Scientist: The target is a GNAT family N-acetyltransferase from Enterobacterales, possibly one domain of it: MGIQFRLAHASDVEAIFDVRTSVTENHLSRKEMQQMGITEATIAAMIAQGPCAWVAIDNGKIVGFSMILTDEGCLFSACVVPDYENKGIGRGLVSAAETELFKHHQIA

The starting binder is a nanobody, numbered sequentially along its chain: QVQLVESGGGLVQPGGRLRLSCAASGFPFPFYRMQWYRQSPGTERELVAAIRAIGGRTDYGDSVKGRFTISRDNAKTTVYLEMNSLKPEDTATYYCSARINGQNYWGRGTQVTVSS

Predicted starting complex, target first:
């Protein structure tokens, strides 16, 4: 079982939302996210603008993601599907996100 | 293309109230910091209030703390500035701003005049 990490594409967005809604801790439904302005369309638009999200993939299936708000200098979200928890995947996703954040905030 | 359109300015007496609105389009609004700046003739633009992206903290210039409130409605892609206890020194053109990928974008401004 090889977990691969890569930058998210706009085409990953449905799977990202599936991951986000699969977790029990800090759960948000699609409706709750929509009320906050977080939709597949707005997330796809963020991804299209530049590096801001990463996915973890097992056998072609997205099992986790992370996302930053580059201009805010923060981690926005990181989630792993329950069956893949406690395998270091979350740390990998957060590490990728933090690396991108440091590129932007060290220059200031 | 980024568009920011301010409204709600006008003439008001000292001690009065106004609510400014900024309709935003052309970018994923919920994920970006929004700001209000103001400028009087012969001065530099100064930050009045800022609101961070989702779940975001607000910040205010010292001269407006306790009197002005910034808020946002992500579903309507609109940012607001509630202005209370207005003073003649608040007279200025008020500009909505979005900070996107390290660059500020500006509306055309709306005039607020506080005069007796």
């Amino acid at each position: 079982m090889g977990i691969q990490f890569r930058l998210a594409h706009a085409s990953d967005v449905e799977a990202i939302f599936d991951v986000r809604t699969s977790v029990t801790e800090n759960h948000l439904s699609r409706k709750e996210m929509q009320q906050m302005g977080i939709t597949e369309a707005t997330i796809a638009a963020m991804i299209a603008q530049g590096p801001c999200a990463w996915v973890a993939i097992d056998n072609g299936k997205i099992v986790g993601f992370s996302m930053i708000l580059t201009d805010e200098g923060c981690l926005f979200s990181a989630c792993v599907v329950p069956d893949y928890e406690n395998k270091g995947i979350g740390r990998g996703l957060v590490s990728a996100a933090e690396t991108e954040l440091f590129k932007h905030h060290q220059i200031a | 293309q980024v568009q920011l359109v301010e409204s709600g300015g006008g003439l008001v007496q000292p001690g009065g109230r106004l609510r400014l609105s900024c309709a935003a389009s052309g970018f994923p609004f919920p994920f970006y910091r929004m700001q209000w700046y103001r400028q009087s003739p012969g001065t530099e633009r100064e930050l009045v209030a800022a609101i961070r992206a989702i779940g975001g903290r607000t910040d205010y210039g010292d001269s407006v703390k306790g009197r002005f409130t910034i808020s946002r409605d992500n579903a309507k892609t609109t940012v607001y500035l509630e202005m209370n206890s207005l003073k003649p020194e608040d007279t200025a053109t008020y500009y909505c701003s979005a900070r996107i990928n390290g660059q500020n974008y500006w509306g055309r401004g709306t005039q607020v005049t506080v005069s007796s």

How does it sit?

Colleague: The binder's CDR1 lies against a largely hydrophobic patch of target helix, loop and strand, with CDR2 alongside. CDR2 and CDR3 also reach the target's acidic Glu72 and Asp71, respectively. All the structures and outcomes here are computed predictions, judged at the interface, rather than measurements.

Scientist: In CDR1, Phe31 packs against the target's Ile38, Thr42, Ile43, Met46, Leu69 and Phe76. What does Phe31Leu do?

Colleague: That design ranks worse than the start. Leucine keeps target Met46, Leu69 and Phe76 but loses the rest, and the binder's Pro28 leaves its helix contacts. The smaller side chain probably underfills the patch.

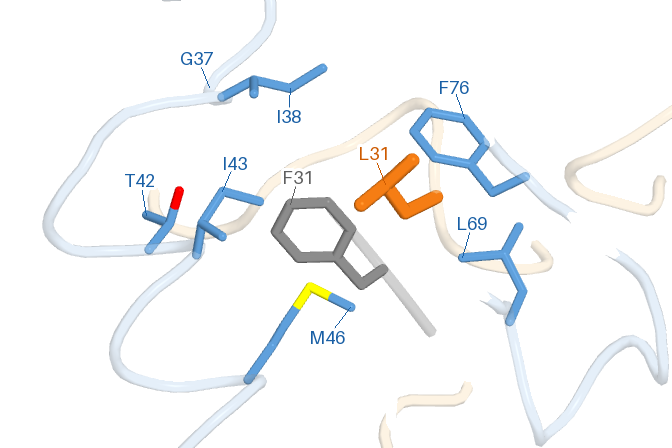
Phe31Leu near target Ile38, Met46, Leu69 and Phe76, with the old side chain gray, the new one orange and target residues blue. Here and below, any dashes link polar atoms that lie close in one sampled model; the text follows the consensus of the predictions, so the two can differ.

Scientist: And Ile54Met in CDR2, where isoleucine touches the target's Ile38 and Phe76?

Colleague: It is predicted to strengthen binding and becomes the parent sequence, the one later substitutions build on. Methionine keeps those contacts and adds target Met36. Its flexible, unbranched chain may fit more easily here.

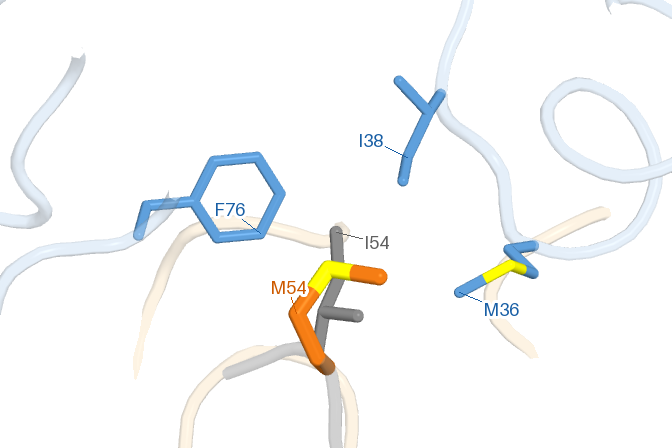
Ile54Met with target Met36, Ile38 and Phe76.

Scientist: CDR1's Pro28 rests on the target's helix at Thr42, Ala45, Met46 and Gln49. How does Pro28Ser fare?

Colleague: It scores far below the parent sequence, and no reliable binding arrangement emerges. Proline offers a nonpolar ring and restrains the backbone, and serine plausibly fails on both counts.

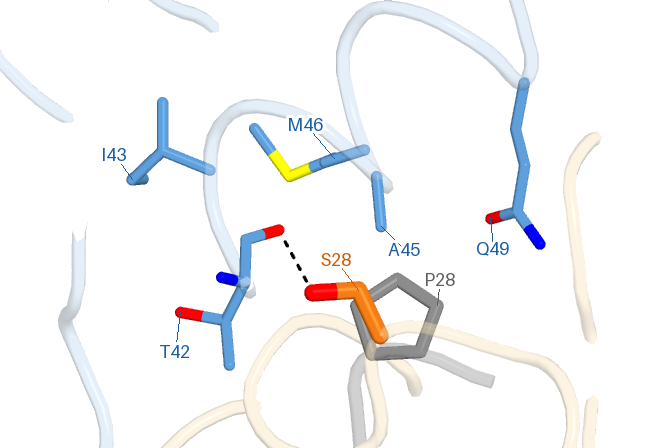
Pro28Ser with target Thr42, Ala45, Met46 and Gln49.

Scientist: Tyr32, also in CDR1, touches target Met46 and Asp71 and hydrogen-bonds to Gln49. What about Tyr32Leu?

Colleague: The design is predicted to bind worse, so tyrosine stays. Leucine makes no consistent contact with the target, probably because it is shorter and has no polar tip for Gln49.

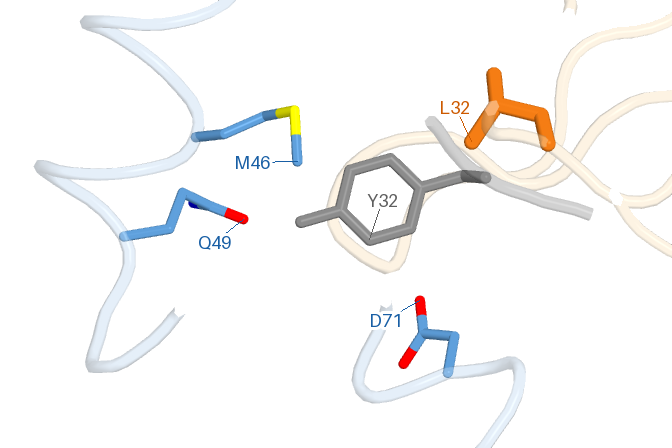
Tyr32Leu with target Met46, Gln49 and Asp71.

Scientist: In CDR3, Gly102 only grazes the target's Asp71. What happens with Gly102His?

Colleague: It ranks about level with the parent sequence and isn't kept. Histidine reaches target Ile107, but this peripheral contact seems to add little.

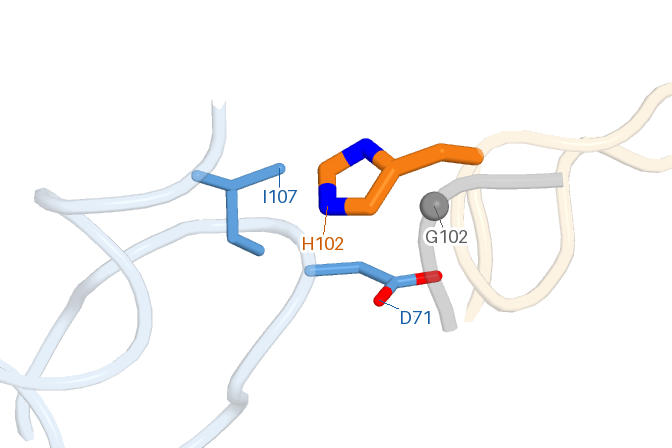
Gly102His with target Asp71 and Ile107.

Scientist: Met54 lies against target Met36, Ile38 and Phe76. How does Met54Gly compare?

Colleague: It scores about the same, and methionine stays. Glycine just brushes target Leu69 and Phe76, while the binder shifts. Its Pro28 trades the helix for target Ile38, and its Phe29 gains a backbone hydrogen bond to target Met36. The new contacts may compensate, so methionine's packing is apparently dispensable.

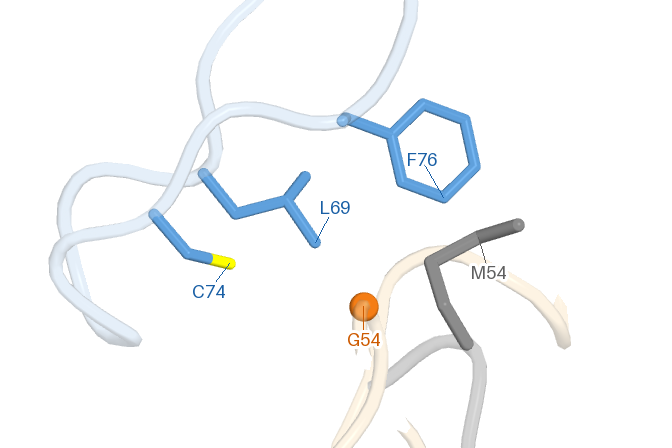
Met54Gly with target Leu69, Cys74 and Phe76, the old binder laid onto the new pose.

Scientist: Take Tyr32Arg with Arg99Tyr. Tyr32 contacts target Met46, Gln49 and Asp71, while CDR3's Arg99 hardly meets Asp71. What follows?

Colleague: The pair ranks better, giving a new parent sequence. Arg32 preserves the Met46 packing and Gln49 hydrogen bond and forms a salt bridge with Asp71, against which Tyr99 now packs. The binder's Arg33 gains a hydrogen bond to the target's Asp71 backbone and a salt bridge with Glu72, and the binder's Asn101 bonds to the target's Gln49 backbone. Better pairing with the acidic residues is a likely reason, though neither substitution can take sole credit.

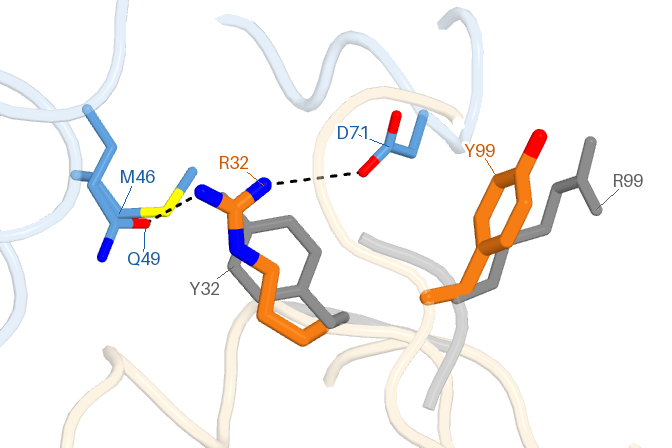
Tyr32Arg and Arg99Tyr with target Met46, Gln49 and Asp71.

Scientist: What about Ile100Trp with Asn101Pro in CDR3? Ile100 skims target Gln49 and Asp71, and Asn101 hydrogen-bonds to both, to Asp71 through its own backbone.

Colleague: Together they are predicted to weaken binding greatly, leaving the binder's placement uncertain. Proline lacks both a backbone NH and asparagine's amide, and tryptophan adds bulk. Either substitution could be responsible.

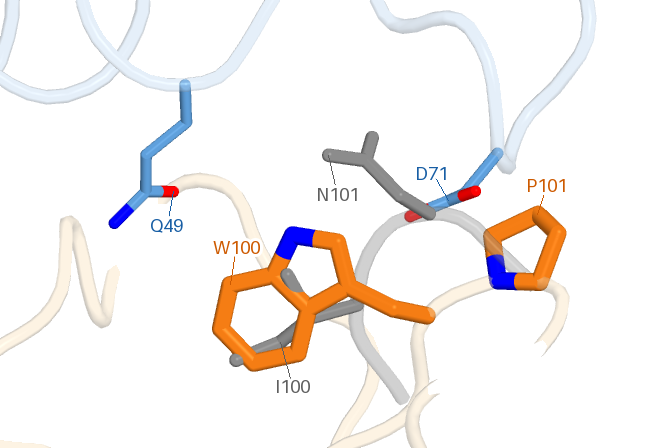
Ile100Trp and Asn101Pro near target Gln49 and Asp71, the variant laid onto the earlier design's pose.

Scientist: CDR1's Pro30 sits against Gly37 in a target loop. What does Pro30Ala do?

Colleague: This design scores above the parent sequence and replaces it. Alanine touches the same Gly37, so the contacts don't explain the gain. Removing the ring may let CDR1 settle more comfortably.

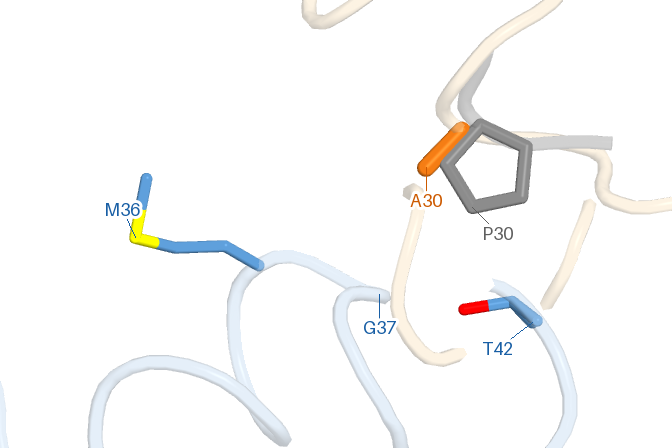
Pro30Ala with target Met36, Gly37 and Thr42.

Scientist: CDR2's Arg52 packs against target Glu72 and forms a salt bridge with it. And Arg52His?

Colleague: Predicted binding is essentially unchanged, and arginine stays. Histidine still packs on Glu72 and hydrogen-bonds to it, which seems sufficient, perhaps because the binder's Arg33 still supplies a positive charge.

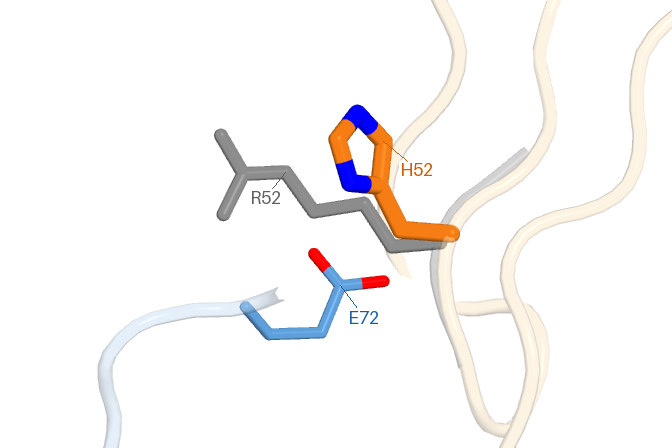
Arg52His with target Glu72.

Scientist: Consider Phe31Tyr with Arg32Ser. Phe31 covers the target's hydrophobic patch, now including Met67, and Arg32 engages target Met46, Gln49 and Asp71. How does that design rank?

Colleague: Far worse, with no dependable pose. Tyrosine may push a hydroxyl among nonpolar side chains, while serine lacks arginine's reach and charge. Their effects can't be separated here.

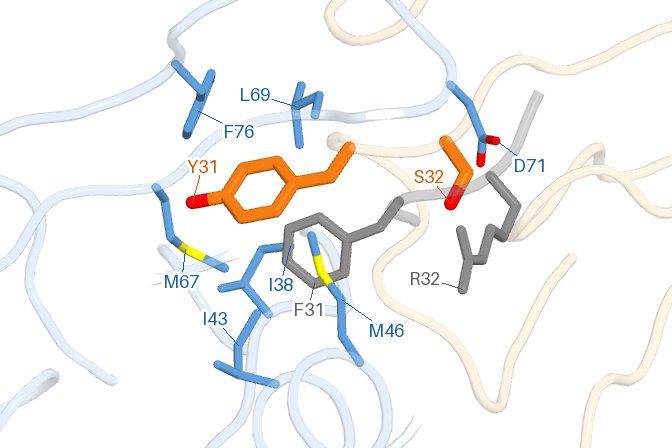
Phe31Tyr and Arg32Ser with target Ile38, Met46, Leu69, Asp71 and Phe76.

Scientist: Ala30 touches the target's Gly37. What comes of Ala30Gly?

Colleague: Binding is predicted to weaken sharply, so alanine remains. Glycine holds no stable target contact. Losing the methyl group probably removes packing and loosens the backbone beside the binder's Phe31.

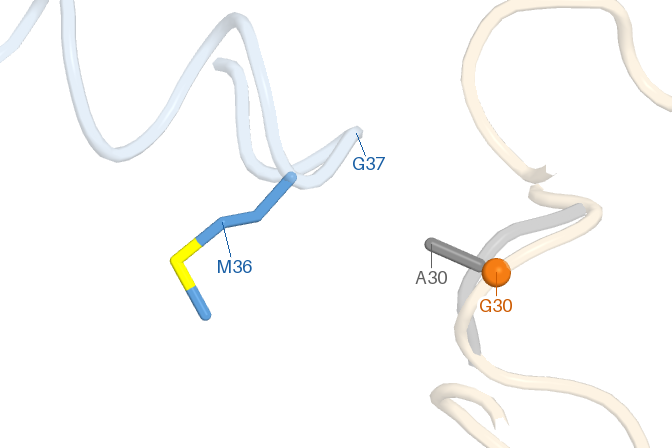
Ala30Gly with target Met36 and Gly37.

Scientist: How about Phe31Met with Ile100Trp? Phe31 spans the target patch from Ile38 and Thr42 to Phe76, while Ile100 scarcely reaches target Gln49 and Asp71.

Colleague: They score far below the parent sequence. Met31 keeps the patch except Thr42, and Trp100 finds target Ala45 and Met46. The binder shifts, its Pro28 losing target Ala45 and Gln49 and its Ala30 moving from target Gly37 to Met36. The displaced CDR1 may be the cost, but this design alone can't assign it to either substitution.

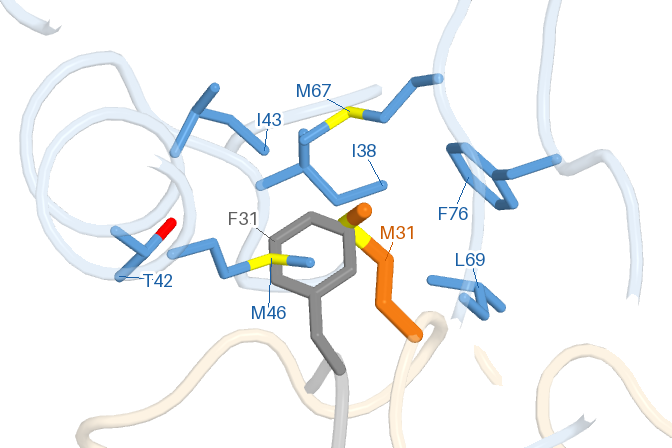
Phe31Met with target Ile38, Thr42, Ile43, Met46, Met67, Leu69 and Phe76.

Scientist: Binder Arg33 and Arg52 each form a salt bridge with target Glu72, and Arg33 also bonds to the target's Asp71 backbone. What does Arg33Ser with Arg52His give?

Colleague: A design predicted to bind far worse, without a trustworthy placement. Arg52His alone was tolerated, which points to losing Arg33, or to stripping Glu72 of both positive partners at once.

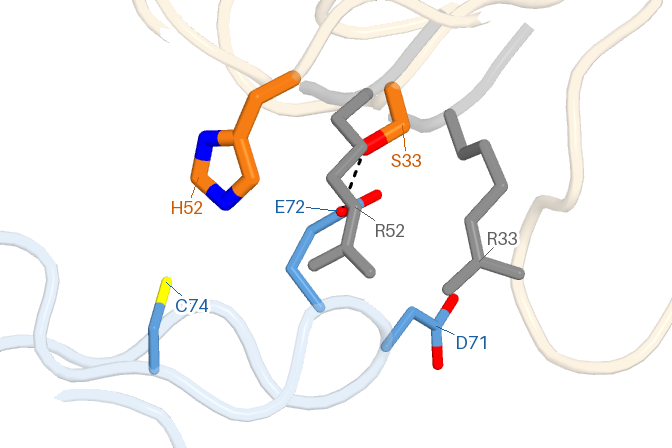
Arg33Ser and Arg52His with target Asp71, Glu72 and Cys74.

Scientist: And Phe31Met by itself, replacing the ring that sits on the target's hydrophobic patch?

Colleague: It ranks far worse than the parent sequence. Methionine again misses target Thr42, and the binder's Pro28 and Ala30 rearrange as before, so this substitution suffices for a large loss without Trp100. A flexible chain touches most of the same residues, but probably can't seat the loop as a broad, rigid ring does.

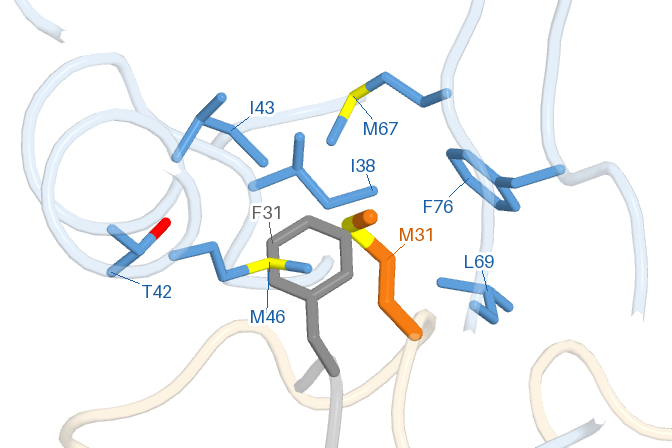
Phe31Met with target Ile38, Thr42, Ile43, Met46, Met67, Leu69 and Phe76.

Scientist: The binder's Tyr99 leans on target Asp71. What is the effect of Tyr99Gly?

Colleague: The ranking hardly moves, and tyrosine is retained. Glycine makes only glancing contact with Asp71, so the ring seems to contribute little. That suggests the earlier paired gain came from Arg32, or from removing Arg99.

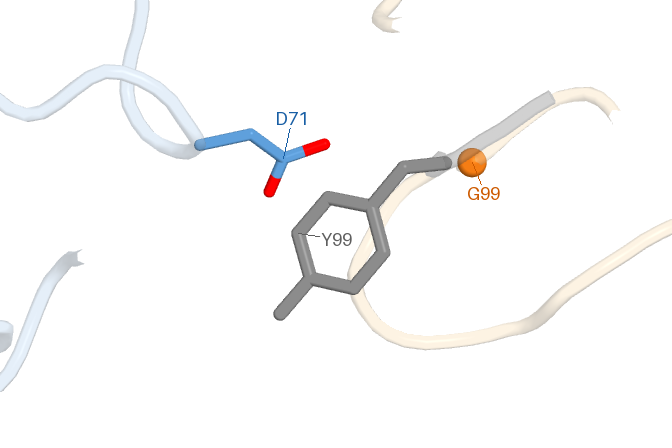
Tyr99Gly with target Asp71.

Scientist: Binder Pro28 contacts target Thr42, Ala45, Met46 and Gln49. How does Pro28Thr do?

Colleague: It is predicted to bind much worse. Threonine keeps only Ala45 and Met46, and the binder's Asn101 loses its bond to the target's Gln49 backbone. As with serine, a small polar residue seems a poor replacement for proline's shape and rigidity.

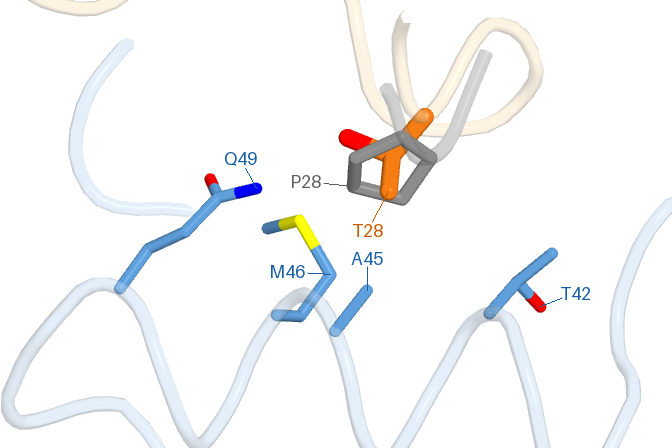
Pro28Thr with target Thr42, Ala45, Met46 and Gln49.

Scientist: Which design comes out best overall?

Colleague: The one carrying Pro30Ala, Tyr32Arg, Ile54Met and Arg99Tyr. It ranks far better than the start, and its interface is predicted with confidence: QVQLVESGGGLVQPGGRLRLSCAASGFPFAFRRMQWYRQSPGTERELVAAIRAMGGRTDYGDSVKGRFTISRDNAKTTVYLEMNSLKPEDTATYYCSAYINGQNYWGRGTQVTVSS

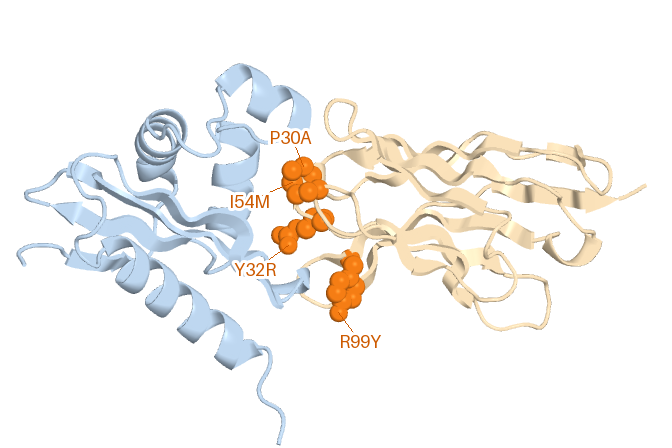
The final complex, with the target pale blue, the binder pale orange and side chains that differ from the start as orange spheres.

Scientist: So what does this target want from a binder?

Colleague: The predictions favor an interface carried mainly by CDR1. The binder's Phe31 covers the hydrophobic patch, Pro28 rests on the helix, and alanine at 30 suits the target's Gly37 better than proline or glycine. Beside that core, they favor long, positive side chains at binder positions 32 and 33, facing target Asp71 and Glu72, with hydrogen bonds from the binder's Asn101 probably helping. Binder position 52 accepts arginine or histidine, 54 does better with methionine than isoleucine but also tolerates glycine, and 99 and 102 appear permissive.

The predictions argue against leucine or methionine at 31, small polar residues at 28, glycine at 30, leucine at 32, and removing both arginines that face Glu72. Tyrosine at 31, serine at 32, tryptophan at 100 and proline at 101 are also suspect, though each appears only alongside another substitution.